Student: The target is the tail fiber assembly protein from Snodgrassella, possibly just one domain of it.
Target sequence: QQLDNERQAKINTLLSVATDKIAAYQDMIDFADTEVESTEAEKGLLAWRKYRAALLKYQKGLISELPCTPEE
Starting nanobody, the first reference: QVQLQESGGGLVQAGGSLRLSCAASGRTLSDYDIGWFRQAPGKEREFVTAIRRKNGITNYADSVKGRFTISRDNAKNTAYLQMNSLKPEDTAVYYCAGGSSSLVFYPSYYDYWGQGTQVTVSS
Structures and outcomes alike are computed here; nothing comes from an assay. Residues are numbered sequentially along each chain.

Student: The first mutant carries p.Thr58Ile in CDR2 plus p.Leu103Phe and p.Phe105Asp in CDR3. In the reference, Thr58 makes only slight contact with target Glu35, Leu103 packs against target Glu42, Leu45 and Leu46, and Phe105 packs on target Thr39 and Glu42 while its backbone hydrogen-bonds to Glu42. True or false: this trio makes the nanobody a weaker binder of the target.

Tutor: True; it is predicted to become a much weaker one, so the reference stays. The model finds no reliable placement for the three new residues. A likely contributor is Asp105, which brings negative charge towards the target's negative Glu42, but the mutations came together and can't be judged singly.

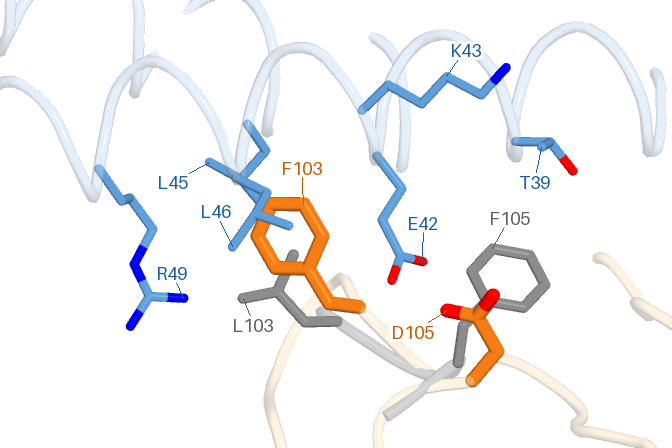
p.Leu103Phe and p.Phe105Asp laid onto the earlier design's pose, with the old side chains gray, the new ones orange and target residues, including Glu42 and Leu46, blue. Here and below, any dashes link polar atoms that lie close in one sampled model; the text counts only contacts that most of the models share.

Student: Next, p.Leu103Phe returns with p.Tyr106Ser, both in CDR3. Leu103 has the packing just described, and Tyr106 rests on target Leu46. Could you let me know whether this pair is likely to hurt the interaction?

Tutor: Yes, the prediction is that it hurts, though less drastically than the first mutant. The reference is unchanged. Neither new residue gets a dependable position. Perhaps Phe103 is too bulky for the space Leu103 fills beside the target's leucines, but the pair doesn't separate its effect from that of Ser106.

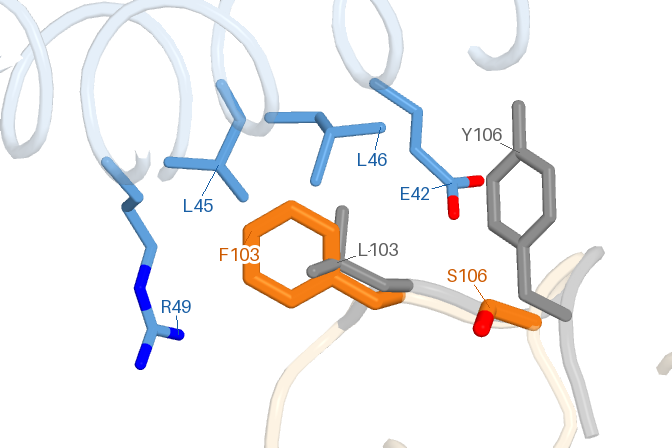
p.Leu103Phe and p.Tyr106Ser, drawn with target Glu42, Leu45, Leu46 and Arg49.

Student: Now a single mutation in CDR2, p.Asn59Arg. The Asn59 side chain hydrogen-bonds to target Thr39. Is this variant worth synthesizing if my goal is tighter binding?

Tutor: No, it is expected to bind far worse, and we keep the reference. Arg59 has no trustworthy pose, so there are no new contacts to read. One might hope for attraction between arginine and the nearby target Glu35, yet the prediction doesn't reward it. Arginine is much larger than asparagine, and size may be the problem.

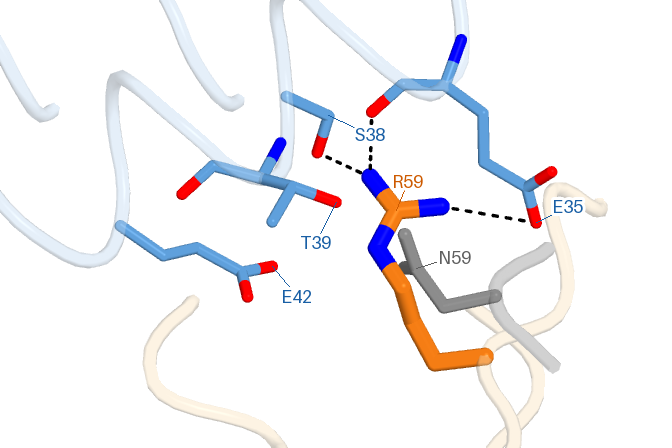
p.Asn59Arg, drawn with target Glu35, Ser38, Thr39 and Glu42.

Student: Would p.Phe105Trp in CDR3 disrupt binding to the target? Phe105 packs on target Thr39 and Glu42, and its backbone hydrogen-bonds to Glu42.

Tutor: Yes, binding is predicted to be badly disrupted, so Phe105 remains. The tryptophan isn't placed with any confidence. Both residues are aromatic, so the likelier difference is bulk: the larger ring system may not fit among the present neighbors.

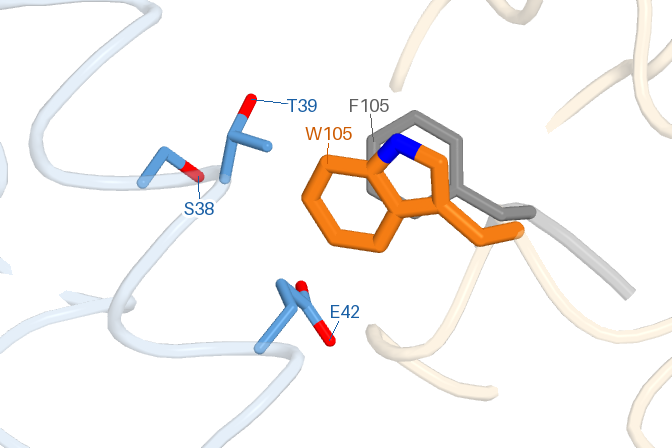
p.Phe105Trp, drawn with target Ser38, Thr39 and Glu42.

Student: True or false: p.Asn55Phe makes the nanobody a weaker binder. Asn55 is in CDR2, where its side chain hydrogen-bonds to the target's backbone at Ile29 and Asp30.

Tutor: True, and by a wide margin in the prediction; the reference holds. The model can't settle where Phe55 goes. A phenylalanine side chain can't form hydrogen bonds of the kind asparagine makes, which probably leaves that stretch of target backbone unsatisfied.

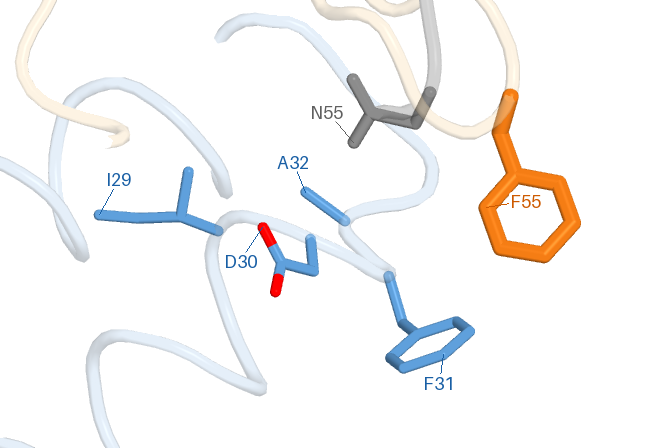
p.Asn55Phe, drawn with target Ile29, Asp30, Phe31 and Ala32.

Student: In CDR3, Ser102 hydrogen-bonds to target Gln26 and packs on target Ile29. Is p.Ser102Ile likely to hurt the interaction?

Tutor: Yes, it likely hurts it severely, according to the model, and Ser102 stays. No firm contacts are predicted for Ile102. Isoleucine might seem a good partner for Ile29, but its side chain can't hydrogen-bond to Gln26, and that loss is a plausible reason for the drop.

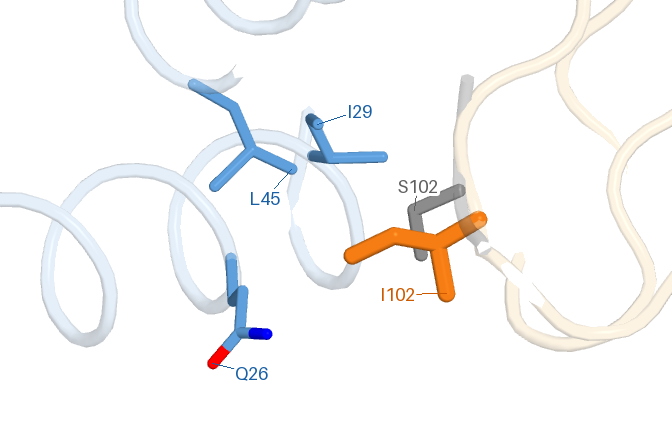
p.Ser102Ile, drawn with target Gln26, Ile29 and Leu45.

Student: The next mutant pairs p.Phe105Leu with p.Tyr106Lys in CDR3. Phe105 packs on target Thr39 and Glu42 with a backbone hydrogen bond to Glu42, and Tyr106 packs on target Leu46. Is it worth synthesizing for tighter binding?

Tutor: Yes, likely worth it: binding is predicted to improve, and this mutant becomes the reference. Leu105 keeps the backbone hydrogen bond and the packing on Glu42 but no longer packs on Thr39. Lys106 has no lasting contact with the target. Elsewhere, the nanobody's Asn59 now also packs on target Glu35. The contacts don't show which mutation helps, or quite why.

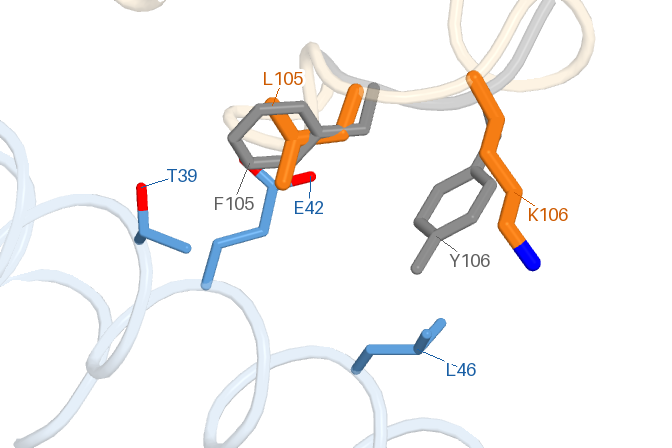
p.Phe105Leu and p.Tyr106Lys, drawn with target Thr39, Glu42 and Leu46.

Student: Working from that new reference, take p.Val104Ile, p.Leu105Arg and p.Tyr109Phe, all in CDR3. Val104 and Leu105 each hydrogen-bond to target Glu42 through their backbones, Leu105 also packs on Glu42, and Tyr109 packs on target Leu46. Would this disrupt binding?

Tutor: Yes, strongly, by prediction, so all three are dropped. None of the new residues is positioned reliably. Arg105 carries a charge opposite to that of Glu42, so simple attraction isn't enough to rescue the mutant. The contacts don't say which change does the damage.

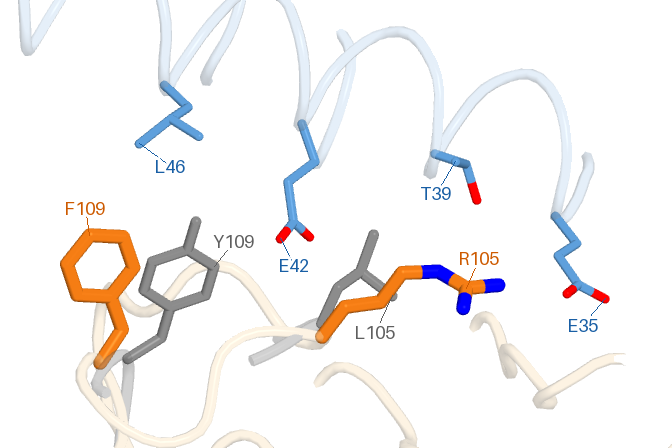
p.Leu105Arg and p.Tyr109Phe laid onto the earlier design's pose, with target Glu35, Thr39, Glu42 and Leu46.

Student: True or false: p.Leu105Trp, on its own this time, makes the nanobody a weaker binder. Leu105 still has its packing and backbone hydrogen bond at target Glu42.

Tutor: True; the model expects much weaker binding, and Leu105 is retained. Trp105 again lacks a credible pose. Tryptophan is far bulkier than leucine, and the loop around it, with Lys106 next door, may not accommodate it.

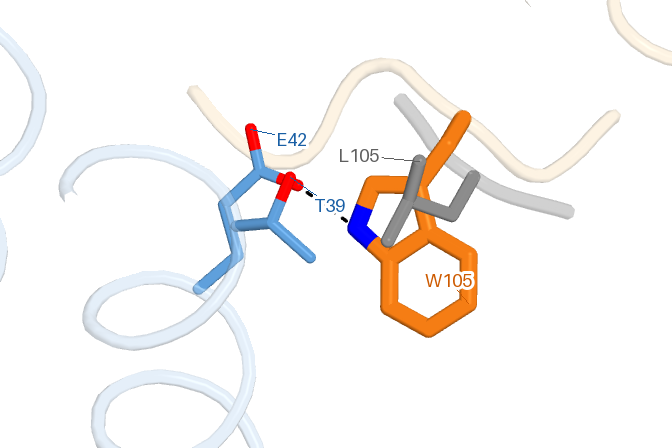
p.Leu105Trp, drawn with target Thr39 and Glu42.

Student: What about a different aromatic, p.Leu105Tyr, together with p.Val104Ile? The old residues both hydrogen-bond to target Glu42 through their backbones, and Leu105 packs there too. Is the pair likely to hurt the interaction?

Tutor: Yes, it is predicted to hurt it a great deal, and the reference stands. This time the new contacts are visible. Ile104 keeps its backbone hydrogen bond. Tyr105 packs on Glu42 and hydrogen-bonds to target Thr39, but its own backbone bond to Glu42 is gone, and the nanobody's Tyr109 no longer packs on target Leu46. Those losses may outweigh the one gain.

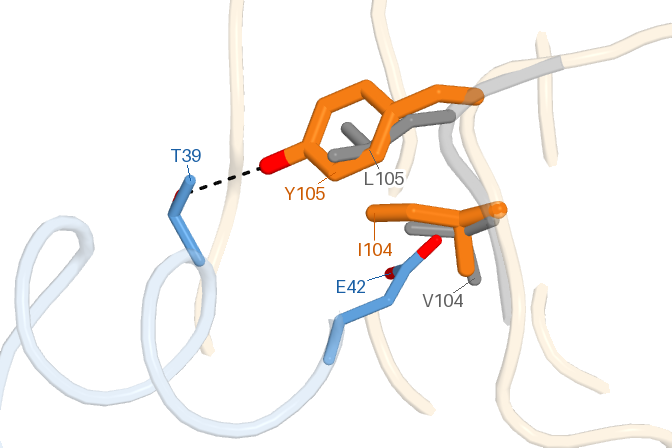
p.Leu105Tyr and p.Val104Ile, drawn with target Thr39 and Glu42.

Student: Now p.Lys54Arg in CDR2 with p.Leu103Gln and p.Val104His in CDR3. Lys54 forms a salt bridge with target Asp30, Leu103 packs on target Glu42, Leu45 and Leu46, and Val104 has its backbone bond to Glu42. Is this one worth synthesizing?

Tutor: No, it probably binds far worse, judging by the prediction, and the reference isn't replaced. All three new residues lack a clear placement. Arg54 would keep the positive charge, so suspicion falls more on Gln103, a polar side chain facing the target's leucines. That remains a guess, since the three were changed at once.

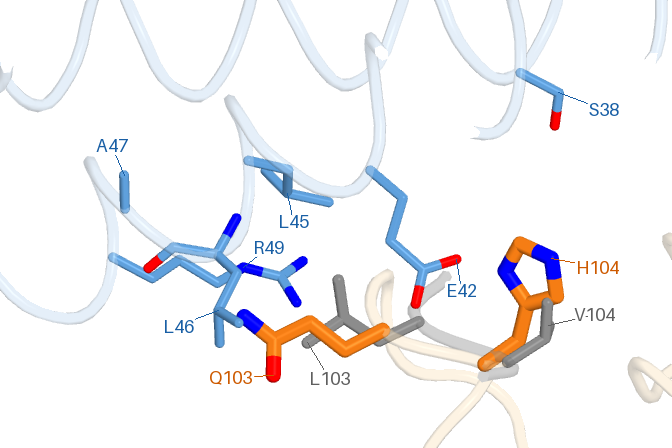
p.Leu103Gln and p.Val104His laid onto the earlier design's pose, with target Glu42, Leu45, Leu46 and neighboring residues.

Student: Would p.Asn55Asp plus p.Asn59Arg, both in CDR2, disrupt binding? Asn55 hydrogen-bonds to the target backbone at Ile29 and Asp30 and packs on Asp30. Asn59 packs on target Glu35 and hydrogen-bonds to Thr39.

Tutor: Yes, severe disruption is predicted, and both asparagines stay. The model is unsure where either new side chain sits. Asp55 would put a negative charge beside the target's negative Asp30, a probable source of repulsion. Arg59 also did badly alone in the original reference, so either mutation could be responsible.

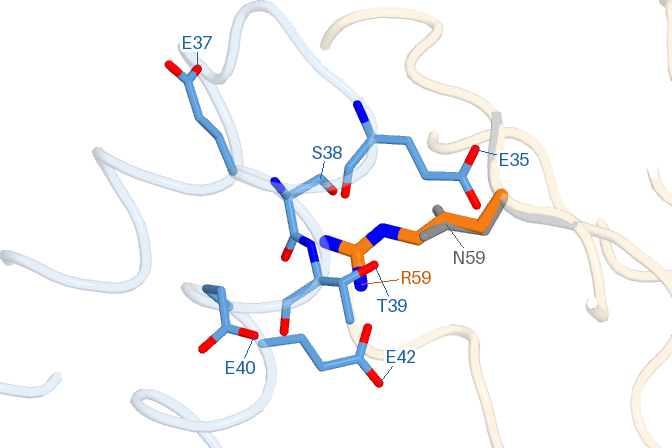
p.Asn59Arg laid onto the earlier design's pose, with target Glu35, Ser38, Thr39, Glu42 and nearby residues.

Student: Let me revisit p.Val104Ile and p.Leu105Tyr, adding p.Lys106Tyr. Val104 and Leu105 hold target Glu42 as before, while Lys106 has no steady contact with the target. True or false: the CDR3 trio makes a weaker binder.

Tutor: True; weaker binding is predicted, although the fall is smaller than for the pair without Tyr106. The reference carries on unchanged. Ile104 keeps its backbone bond, and Tyr105 hydrogen-bonds to target Thr39 and packs on Thr39 and Glu42. Tyr106 finds no steady partner. As before, residue 105 loses its backbone bond to Glu42, which may be part of the cost.

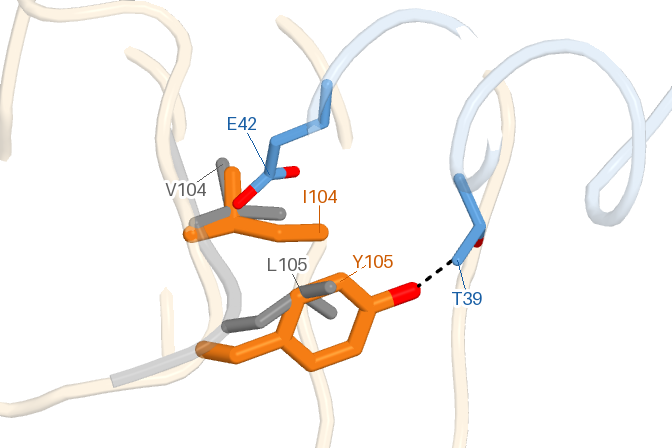
p.Leu105Tyr and p.Val104Ile, drawn with target Thr39 and Glu42.

Student: Next come p.Arg53Trp in CDR2 and p.Leu105Tyr in CDR3. Arg53 has no steady target contact, and Leu105 packs on and backbone-bonds to target Glu42. Is this likely to hurt the interaction?

Tutor: Yes, the model predicts serious harm, so neither mutation is kept. It gives no settled pose for Trp53 or Tyr105. With no old contact at Arg53 and no new ones to inspect, the contacts can't explain the size of the loss.

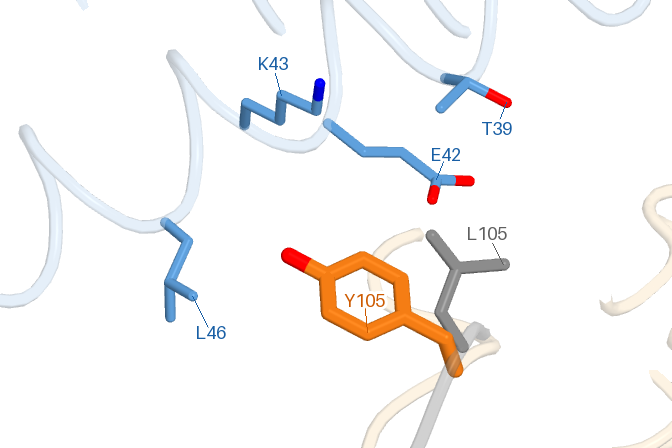
p.Leu105Tyr, drawn with target Thr39, Glu42, Lys43 and Leu46.

Student: Here are p.Thr58Pro and p.Asn59Gly in CDR2 with p.Leu103Phe in CDR3. Thr58 only grazes target Glu35, Asn59 packs on Glu35 and hydrogen-bonds to target Thr39, and Leu103 packs on target Glu42, Leu45 and Leu46. Worth synthesizing for tighter binding?

Tutor: No, much poorer binding is predicted, and the reference remains. The new residues can't be placed convincingly. Glycine has no side chain with which to replace Asn59's contacts, a likely part of the problem, but the other two mutations are confounded with it.

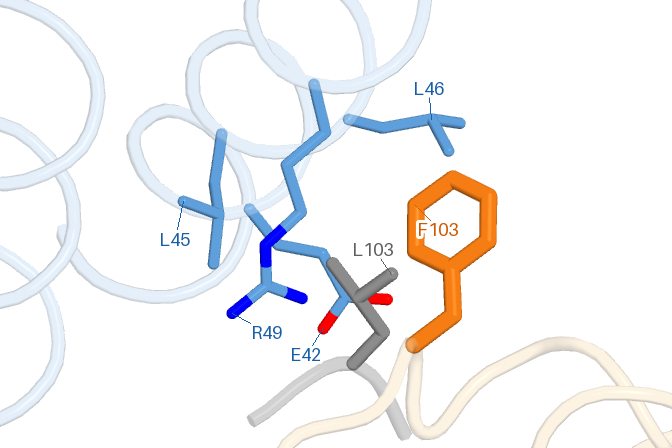
p.Leu103Phe laid onto the earlier design's pose, with target Glu42, Leu45, Leu46 and Arg49.

Student: Would p.Arg52Tyr in CDR2 with p.Tyr109Asp in CDR3 disrupt binding? Arg52 packs on target Ile29, hydrogen-bonds to Ser38 and forms a salt bridge with Glu42. Tyr109 packs on target Leu46.

Tutor: Yes, profoundly, in the model's estimate; Arg52 and Tyr109 are kept. Neither replacement has a well-defined position. Tyrosine has no positive charge to pair with Glu42, so the salt bridge can't survive, though Asp109 could be doing harm as well.

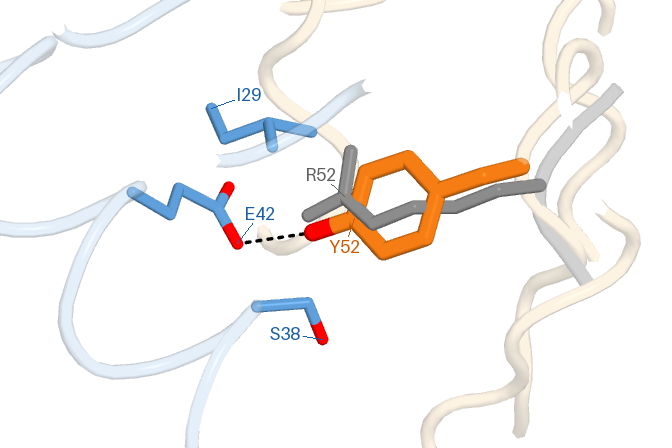
p.Arg52Tyr, drawn with target Ile29, Ser38 and Glu42.

Student: True or false: p.Asn55Leu in CDR2 combined with p.Ser102Thr in CDR3 makes a weaker binder. Asn55 hydrogen-bonds to the target backbone at Ile29 and Asp30 and packs on Asp30, while Ser102 hydrogen-bonds to target Gln26.

Tutor: True; a much weaker binder is predicted, and the reference survives. The model commits to no position for Leu55 or Thr102. Leucine can't make Asn55's side-chain hydrogen bonds, which is the simplest explanation. Threonine keeps a hydroxyl, so its share of the blame is unclear.

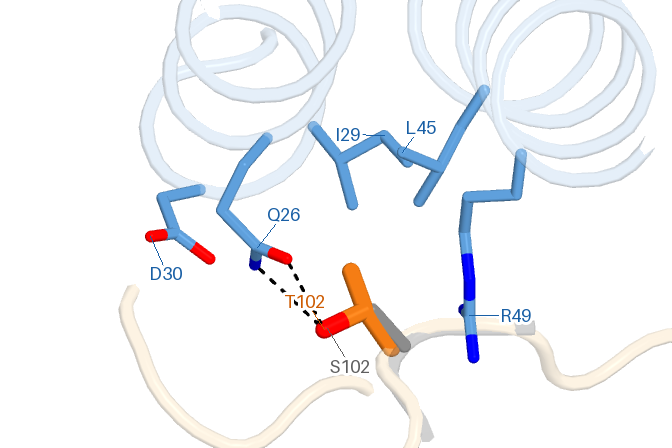
p.Ser102Thr, drawn with target Gln26, Ile29, Asp30, Leu45 and Arg49.

Student: Back to CDR2 with a single mutation, p.Asn59Leu. Asn59 packs on target Glu35 and hydrogen-bonds to target Thr39. Is it likely to hurt the interaction?

Tutor: No, it should actually help, according to the prediction, and this mutant becomes the new reference. Leu59 still packs on Glu35 but gives up the hydrogen bond to Thr39. Meanwhile, the nanobody's Arg52 gains a hydrogen bond to the target backbone at Ser38. Leucine is close to asparagine in size, so it may fit where arginine didn't, but the contacts don't fully explain the gain.

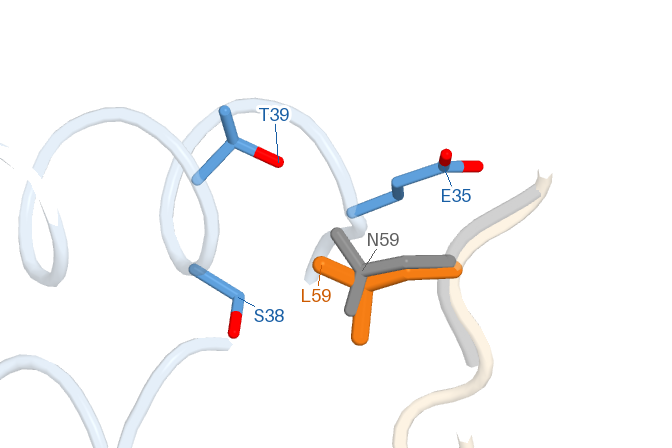
p.Asn59Leu, drawn with target Glu35, Ser38 and Thr39.

Student: From that reference, consider p.Leu105Trp, p.Lys106Tyr and p.Ser108Glu, all in CDR3. Leu105 packs on target Glu42 and bonds to it through its backbone; Lys106 and Ser108 have no steady target contact. Is this mutant worth synthesizing?

Tutor: Yes, likely worth it: tighter binding is predicted, and it replaces the reference. Trp105 packs on target Thr39 and Glu42, hydrogen-bonds to Thr39 and keeps the backbone bond to Glu42. Tyr106 packs on target Leu46, while Glu108 touches nothing steadily. Arg52 loses its recent bond to the Ser38 backbone. The added aromatic contacts probably help, but the three mutations can't be credited separately.

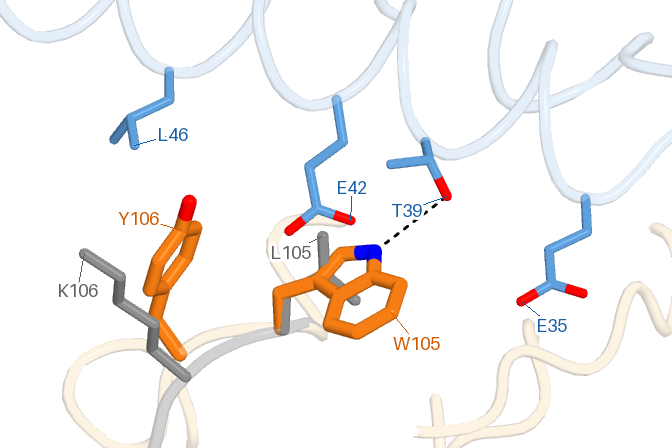
p.Leu105Trp and p.Lys106Tyr, drawn with target Glu35, Thr39, Glu42 and Leu46.

Student: So which design is the overall best?

Tutor: That last mutant, predicted to bind far better than the starting nanobody. It differs from the start at Leu59, Trp105 and Glu108; Tyr106 is back to its original identity.
Final design: QVQLQESGGGLVQAGGSLRLSCAASGRTLSDYDIGWFRQAPGKEREFVTAIRRKNGITLYADSVKGRFTISRDNAKNTAYLQMNSLKPEDTAVYYCAGGSSSLVWYPEYYDYWGQGTQVTVSS

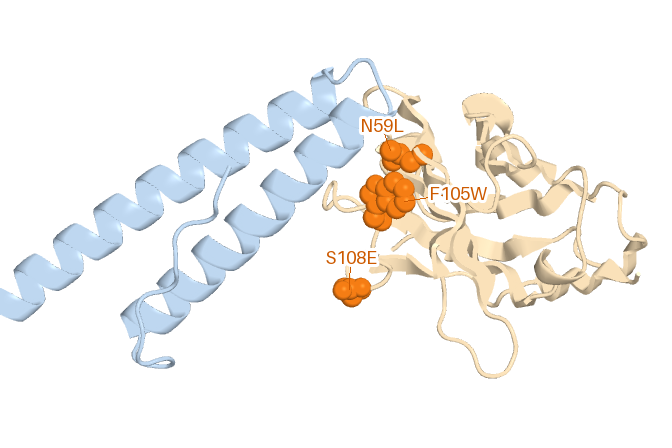
The whole final complex, with the target pale blue, the nanobody pale orange and the side chains that differ from the start shown as orange spheres.

Student: What does this target want from a binder?

Tutor: In CDR2, the predictions favor a positive residue at 52, for target Glu42, and at 54, for target Asp30, though both were tested only in combinations. Position 55 wants asparagine's side-chain hydrogen bonds to the target backbone; phenylalanine failed alone, and aspartate and leucine failed in company. Position 59 favors a mid-sized nonpolar leucine against target Glu35, and arginine is best avoided.

In CDR3, keep a small hydrogen-bonding serine at 102 for target Gln26. Keep leucine at 103 against target Leu45 and Leu46; phenylalanine and glutamine appeared only in losing combinations. Valine at 104 contributes through its backbone, and the case against its replacements is unproven. Tyrosine at 109 suits target Leu46, again without an isolated test.

Position 105 depends most on its surroundings. Tryptophan failed twice alone, yet belongs to the best design, alongside Tyr106 and Leu59. The predictions therefore favor testing it with its neighbors, preserving the backbone bond to target Glu42, and being wary of a charged residue there.